The target here is immunity protein 50 of a polymorphic toxin system, from Actinoplanes, and the binder is a nanobody.

Target sequence: MTGWTQALGNPEGILAVYGGEPPELAAVHVHEVTLHRDGPSLTVTVDLPVFPARPPAKWVRERYDVVQIQLRFFGLTDVELRGFGTDPMADIVLSPGDPVRVEIVSPVLTLTASAGFVDVAGISAYQAAGSR

Starting nanobody: QVQLVESGGGLVQAGGSLRLSCAASGFTAPISTAYWYRQAPGKEREWVAAINLATGIARYADSVKGRFTISRDNAKNTVYLQMNSLKPEDTAVYYCNVQTIDGSGTYTEYWGQGTQVTVSA

Structure prediction before any mutation:
């Protein structure tokens, strides 16, 4: 069991997809960072670095090879964001606690935040453009 | 048919208590997490509390800590919000939200229609 899933309020889904062994959030592609007044909340959309060894059957049929997740933070109390780009590749640290802390670090993007709660709002997969 | 039905709202004087219920029915995938949100007139929706239904671990927004308690009865597929020491600032429509997970690990979220809570001075 990886450390970052211990910070989640709903770890069961990501653990099920990866047979209890999800990848570390190292060298992940950050697609979106969205701040919402509702909550207030932060959503971060990332591609995971490793495809599961025993993926859902639909993903095999569709020839998907990248897993994407949305991390959603509620009750934000402290947010700093510097930089961004067309494809930031980052390391993400989630620290369990009250508050939960997140730290996203790359050469082009740095984000830190505190939240009352973090969950996985979505898990999906797709086929990377260059893999065909 | 999937349904979330909130109940227990009403009018109460400041200092009073209410207990909200969110009854879930028609779900084919297990509910992993339940949430309460609220939205006061003219304001954005605010997260209030969350509970993991497997572990019972609960988290609260700072504005309600010590006054509100989220709980569950998994046998009845029902989530509760006990609201004590109510203040006029707690006046809002309260929404239940649940997140399910299916056998493939896919999450889906469902919203109830809301229940009005009005706290008079």
């Amino acid at each position: 069991m990886t450390g970052w899933t211990q910070a989640l309020g709903n770890p069961e889904g990501i653990l099920a997809v990866y047979g209890g062994e999800p990848p570390e959030l190292a060298a992940v592609h950050v697609h979106e960072v969205t701040l919402h007044r509702d909550g207030p909340s932060l959503t971060v959309t990332v591609d995971l670095p490793v495809f599961p060894a025993r993926p859902p059957a639909k993903w095999v049929r569709e020839r998907y090879d990248v897993v994407q997740i949305q991390l959603r933070f509620f009750g934000l109390t402290d947010v700093e964001l510097r930089g961004f780009g067309t494809d930031p590749m980052a390391d993400i640290v989630l620290s369990p606690g009250d508050p939960v802390r997140v730290e996203i670090v790359s050469p082009v993007l740095t984000l830190t935040a505190s939240a009352g709660f973090v969950d996985v709002a979505g898990i999906s997969a797709y086929q990377a453009a260059g893999s065909r | 048919q999937v349904q979330l039905v909130e109940s227990g709202g009403g009018l109460v004087q400041a200092g009073g208590s209410l207990r909200l219920s969110c009854a879930a029915s028609g779900f084919t995938a297990p509910i992993s997490t339940a949430y309460w949100y609220r939205q006061a007139p003219g304001k954005e929706r605010e997260w209030v509390a969350a509970i993991n239904l497997a572990t019972g671990i609960a988290r609260y927004a700072d504005s309600v800590k010590g006054r509100f308690t989220i709980s569950r009865d998994n046998a009845k597929n029902t989530v509760y919000l006990q609201m004590n020491s109510l203040k006029p600032e707690d006046t809002a429509v309260y929404y239940c939200n649940v997140q399910t997970i299916d056998g493939s690990g896919t999450y889906t979220e469902y919203w109830g229609q809301g229940t009005q809570v009005t706290v008079s001075a």

Every structure and every effect on binding below comes from computation, so treat them as informed guesses, not lab measurements. Residue numbers simply count along each chain as shown.

The first round is Y107F, in the CDR3 loop. Bottom line on Y107F: poorer predicted binding, so the starting design stays the working design. In the model, the binder's Tyr107 sits loosely beside the target's Asn10, Val120, Ala121 and Ile123. Phe107 settles more firmly against Val120, Ala121 and Gly122, which on paper looks like a gain. The swap removes only a hydroxyl, and the model shows no hydrogen bond from that group beforehand, so the contacts don't explain the drop.

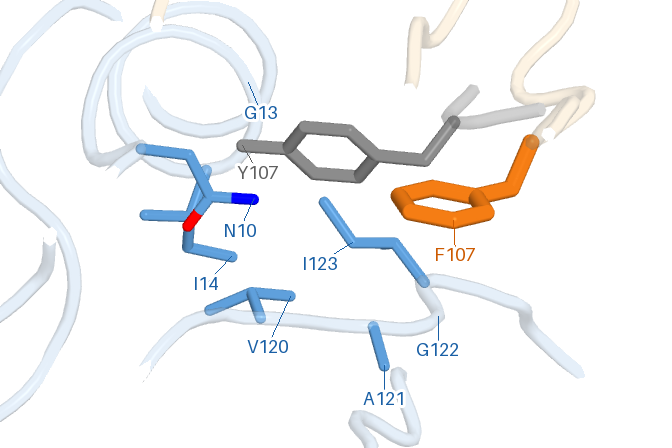
Close-up of Y107F with the old side chain in gray, the new one in orange and the target's residues, including Asn10, Val120, Ala121 and Ile123, in blue. Only one of the repeated predictions is pictured each time, with dashes for its possible hydrogen bonds; the discussion ignores those that don't recur across predictions.

Next is A50R, in CDR2. In the model, A50R renders the binder less sticky toward the target, and it is not carried forward. Ala50 is a small residue resting against the target's Phe117. Arg50 keeps that contact and adds several: it touches Gly9, hydrogen-bonds to Gly9's backbone and forms a salt bridge with Asp119. Elsewhere, though, the binder's Tyr35 loses its contact with Phe117 and Tyr37 loses its contact with Phe74. A likely reading is that a long, charged side chain is too big for this spot, and that its new polar contacts don't repay the disturbed aromatic ones.

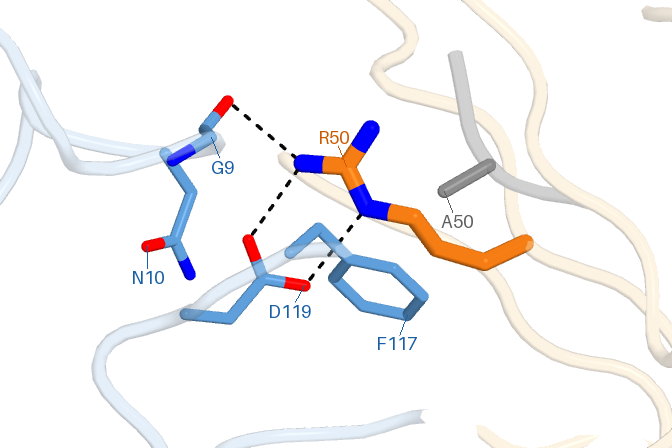
Close-up of A50R with the target's Gly9, Asn10, Phe117 and Asp119.

The third round is T33F, in CDR1. Against the working design, T33F is predicted to leave a much poorer binder, so Thr33 stays. Thr33 lies near the target's Gly9, Asn10 and Phe117 without pressing hard on any of them. For Phe33 the model doesn't settle on a trustworthy placement, so there are no new contacts to discuss. The bulk of the phenylalanine ring may be the problem, but that is only an inference from size.

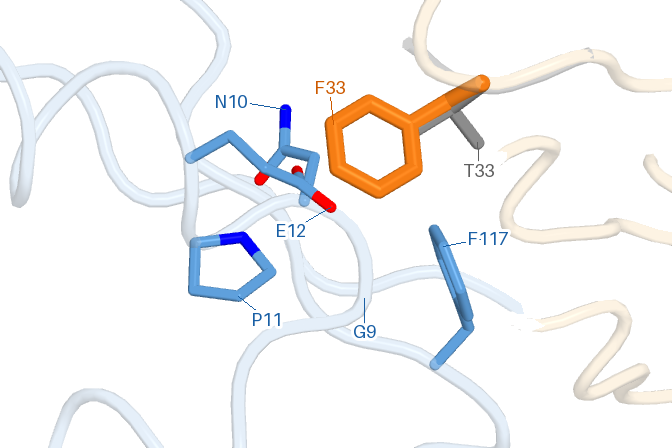
Close-up of T33F, with the variant laid onto the earlier design's pose, near the target's Gly9, Asn10, Pro11, Glu12 and Phe117.

Now I57F, in CDR2. For the I57F variant, the interface with the target is predicted to bind better, and this swap joins the working design. Ile57 has no lasting contact with the target. Phe57 does, resting against Gly9. The larger aromatic side chain probably helps by covering a patch of the target that isoleucine leaves alone, and glycine, having no side chain of its own, leaves room for it.

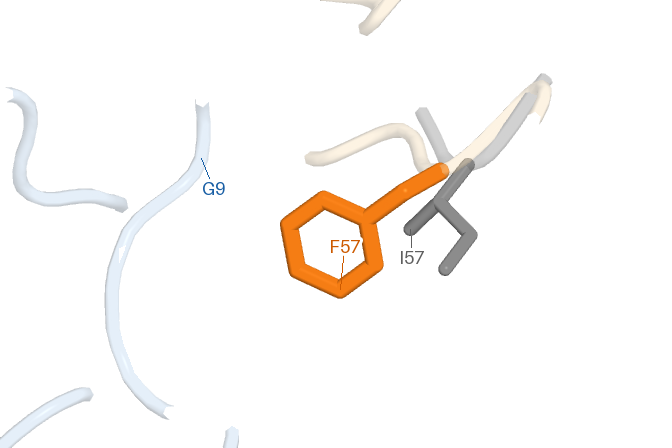
Close-up of I57F with the target's Gly9.

Y35L goes back to CDR1. Following Y35L, the binder–target complex shows impaired predicted binding, and Tyr35 is kept. Tyr35 does two jobs: it lies against the target's Phe117 and hydrogen-bonds to Asp119. Leu35 gives up both and touches Phe74 instead. Leucine is greasy but can't hydrogen-bond through its side chain, so losing the link to Asp119 is a plausible part of the cost.

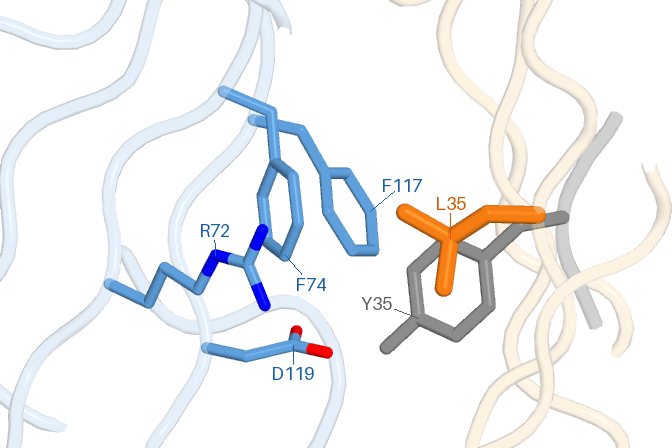
Close-up of Y35L with the target's Arg72, Phe74, Phe117 and Asp119.

The next round is N52M, in CDR2. Bottom line on N52M: much poorer predicted binding, so Asn52 stays. Asn52's side chain makes two hydrogen bonds to the target, one to the backbone of Gly9 and one to Glu12. Met52 makes neither and just leans on Gly9. Around it, Phe57 loses its own contact with Gly9 and Arg59 comes away from Asp98, while Arg59 picks up a hydrogen bond to Gly97's backbone and Ile101 touches Glu12. The simplest inference is that a nonpolar side chain can't replace the polar contacts asparagine makes here.

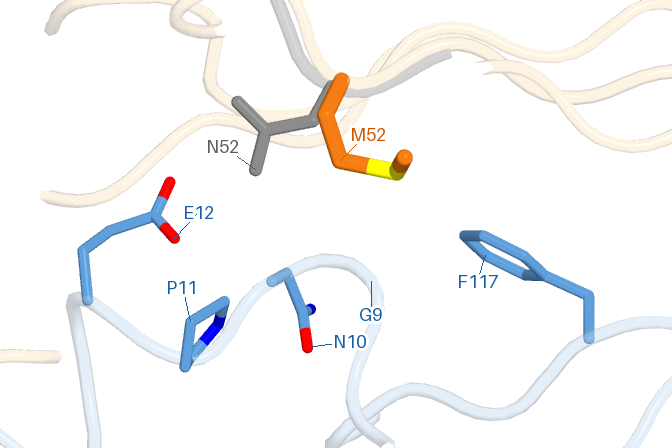
Close-up of N52M with the target's Gly9, Asn10, Pro11, Glu12 and Phe117.

A50Y returns to position 50 with an aromatic residue in place of a charged one. In the model, A50Y renders the binder far less sticky toward the target, so Ala50 remains. Tyr50 looks busy: it touches Gly9 and Phe117 and hydrogen-bonds to the backbones of Gly9 and Asn10, and Arg59 gains a hydrogen bond to Gly116's backbone. The losses are in the binder's framework, where Arg45 drops its salt bridge with Asp38, and both Arg45 and Trp47 lose their backbone-to-backbone hydrogen bonds with Gly39. As with A50R, the spot seems to have little room for a large side chain, whatever contacts that side chain makes itself.

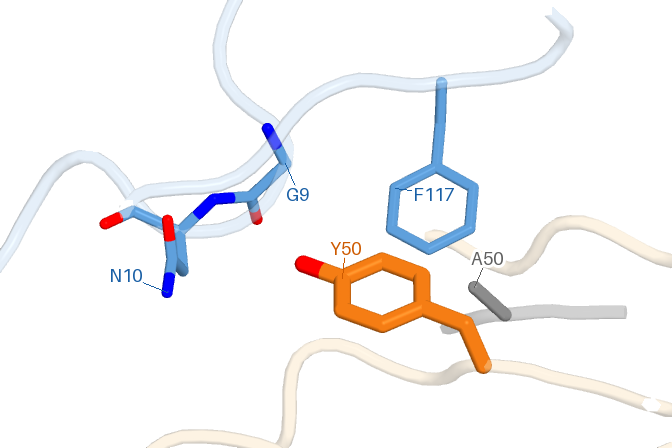
Close-up of A50Y with the target's Gly9, Asn10 and Phe117.

Then T55G, also in CDR2. Against the working design, T55G is predicted to leave the binder a poorer one, and Thr55 is retained. Thr55 has only a light brush with the target's Glu12, and Gly55, with no side chain, has no lasting contact at all. The more telling change may be next door: Asn52 loses its hydrogen bond to Glu12. The binder's Glu44 also moves away from Asp38, which should be mildly welcome since both are negative. Losing the Asn52 bond is a reasonable suspect for the drop, though not a proven one.

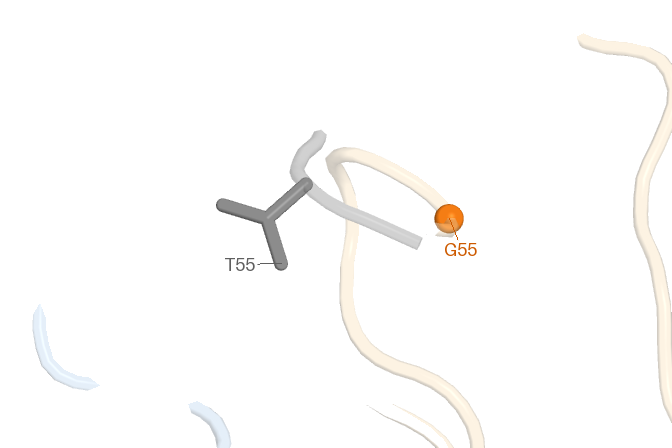
Close-up of T55G, with the old binder laid onto the new pose and no target residue close enough to be drawn.

S32L is the next round, in CDR1. For the S32L variant, the interface with the target is predicted to bind better, and Leu32 enters the working design alongside Phe57. Ser32 has no steady contact with the target. Leu32 reaches Asn10 and Glu12 and rests against both. The likely gain is simply a larger, greasier side chain covering surface that serine is too small to cover.

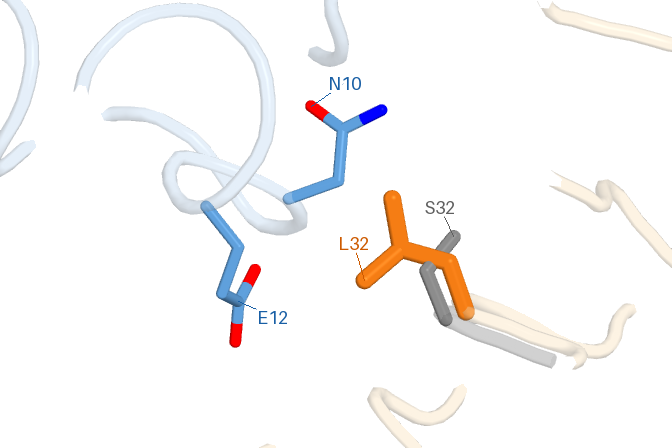
Close-up of S32L with the target's Asn10 and Glu12.

L32H tests the same position again. Following L32H, the binder–target complex shows badly impaired predicted binding, so Leu32 stays. His32 keeps only a faint contact with Glu12 and loses Asn10. In CDR3, Gln99 also loses its hydrogen bond to the backbone of the target's Val120. Histidine is more polar than leucine, and it seems a poor substitute for the nonpolar cover leucine provides.

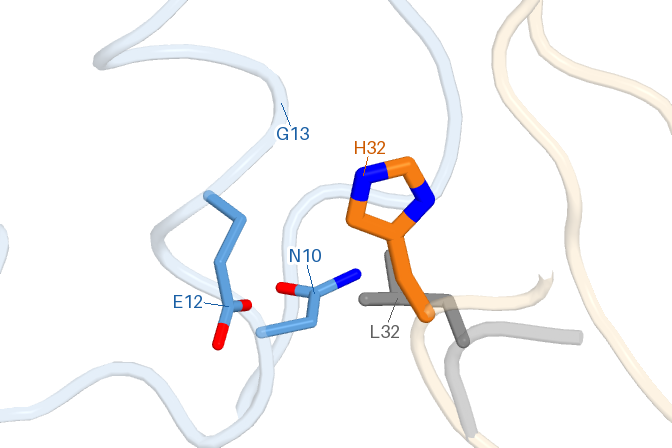
Close-up of L32H with the target's Asn10, Glu12 and Gly13.

T106R moves to CDR3. Bottom line on T106R: predicted binding is essentially unaffected, and the working design carries on without it. Neither Thr106 nor Arg106 has a lasting contact with the target, so the flat result fits: a positive charge that reaches nothing has little to offer.

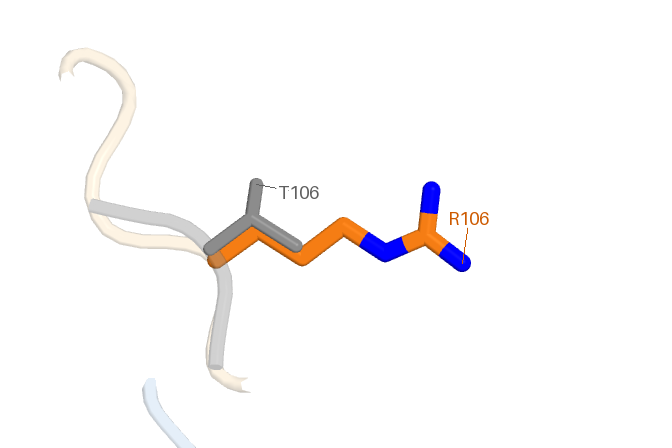
Close-up of T106R, where no target residue is close enough to be drawn.

L32F is another try at position 32. In the model, L32F renders the binder far less sticky toward the target, and Leu32 holds its place. Phe32 still touches Glu12 but trades Asn10 for Gly13. There are gains nearby: Thr33 hydrogen-bonds to Asn10, Trp47's backbone bonds to Asp38, and Ala54 touches Glu12. Against that, Thr33 leaves Phe117, and Tyr35 loses both Phe74 and Phe117. The larger, rigid ring probably doesn't fit here without shifting its CDR1 neighbors.

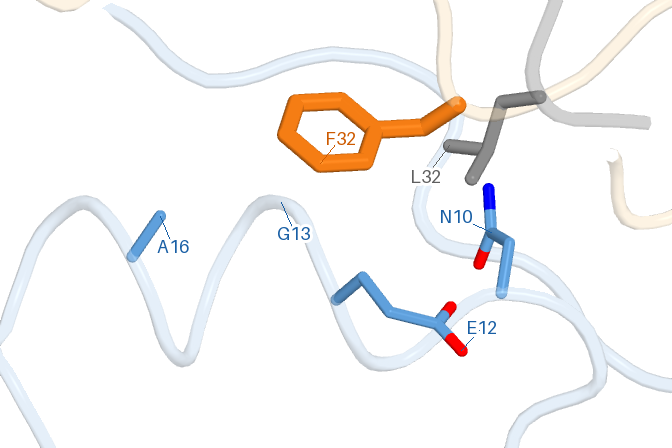
Close-up of L32F with the target's Asn10, Glu12, Gly13 and Ala16.

G105F is in CDR3. Against the working design, G105F is predicted to leave the binder a better one, and it is carried forward with Leu32 and Phe57. Gly105 does little more than graze the target's Ile123. Phe105 lies against Ala16, Val17 and Pro56, all nonpolar. Greasy against greasy is the natural explanation: the ring covers a hydrophobic patch that glycine can't.

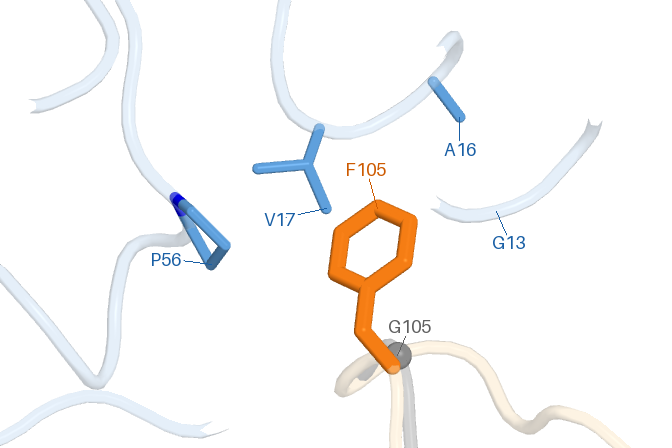
Close-up of G105F with the target's Gly13, Ala16, Val17 and Pro56.

T33Y revisits position 33 in CDR1. For the T33Y variant, the interface with the target is predicted to bind far worse, so Thr33 stays. In the current working design Thr33 rests against Phe117. Tyr33 turns to Asn10 and Glu12 instead, with a hydrogen bond to Glu12, but those are the residues Leu32 was covering, and Leu32 loses both. Tyr35 also comes off Phe74, and the binder's Asp62 ends up near Asp98, negative beside negative. Arg59 gains hydrogen bonds to the backbones of Gly97 and Gly116, evidently not enough to compensate. As with T33F, size is the likely problem.

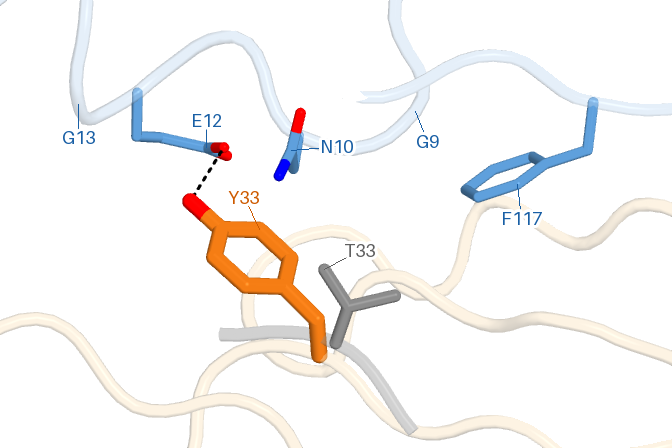
Close-up of T33Y with the target's Gly9, Asn10, Glu12, Gly13 and Phe117.

The last round is N52Q, in CDR2. Following N52Q, the binder–target complex shows impaired predicted binding, and Asn52 is kept. Gln52 carries the same amide group on a longer side chain. It holds the hydrogen bond to Glu12 but loses the one to Gly9's backbone. Arg45's backbone also lets go of Asp38, and Arg59 loses its salt bridge with Asp98. It seems the length of the side chain matters here as well as its polarity.

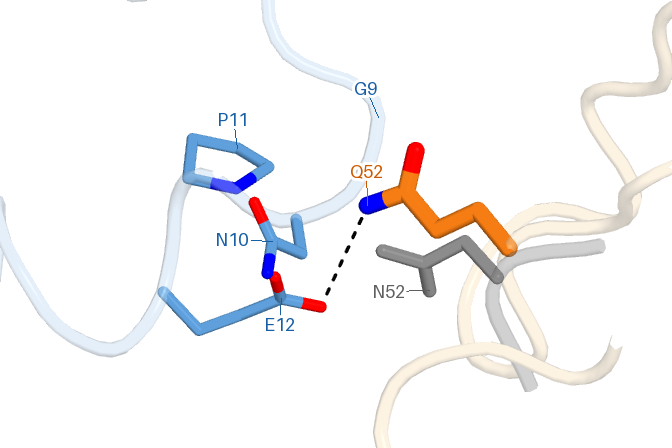
Close-up of N52Q with the target's Gly9, Asn10, Pro11 and Glu12.

That leaves the nanobody with I57F, S32L and G105F as the overall best, predicted to bind far better than the starting design.

Final sequence: QVQLVESGGGLVQAGGSLRLSCAASGFTAPILTAYWYRQAPGKEREWVAAINLATGFARYADSVKGRFTISRDNAKNTVYLQMNSLKPEDTAVYYCNVQTIDGSFTYTEYWGQGTQVTVSA

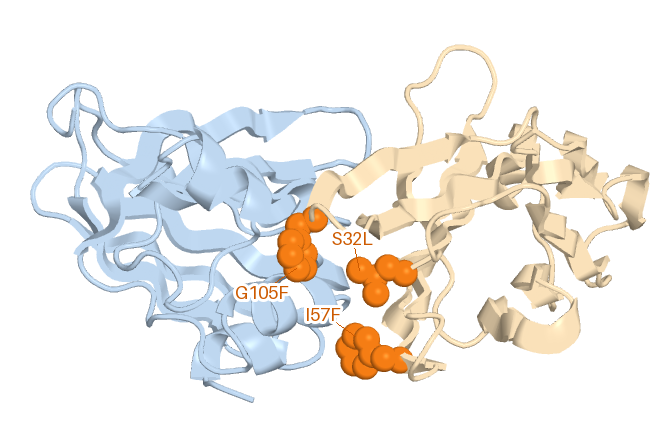
The whole final complex, with the target in pale blue, the binder in pale orange and the side chains that differ from the start as orange spheres.

So what does this target want from a binder? The predictions favor filling gaps at the edge of the contact area with nonpolar side chains. Phenylalanine at 57 covers Gly9, phenylalanine at 105 covers Ala16, Val17 and Pro56, and leucine at 32 covers Asn10 and Glu12. Shape still matters: at 32, serine, histidine and phenylalanine all come out behind leucine.

They also favor leaving the snug spots alone. Position 50 wants something small like alanine, since arginine and tyrosine both do worse despite making more contacts of their own. Position 33 does best with threonine, and both aromatics tried there are heavily penalized. Position 52 wants asparagine, whose side chain bonds to both Gly9's backbone and Glu12; methionine loses both bonds and glutamine loses one. Tyrosine is preferred at 35, where it meets Phe117 and Asp119, and at 107, though there the reason is unclear. Threonine beats glycine at 55, and 106 looks indifferent to the one swap tried.

The charged pairs also look worth keeping: the binder's Glu44 with Arg37, Arg45 with Asp38, Arg59 and Lys65 with Asp98, and Glu109 with Arg72. None of those binder residues was itself swapped, so their importance is inferred from the modelled contacts alone. The main thing to avoid is judging a swap only by the contacts its new side chain makes, because several of the weaker variants gain contacts at the swapped position while losing them nearby.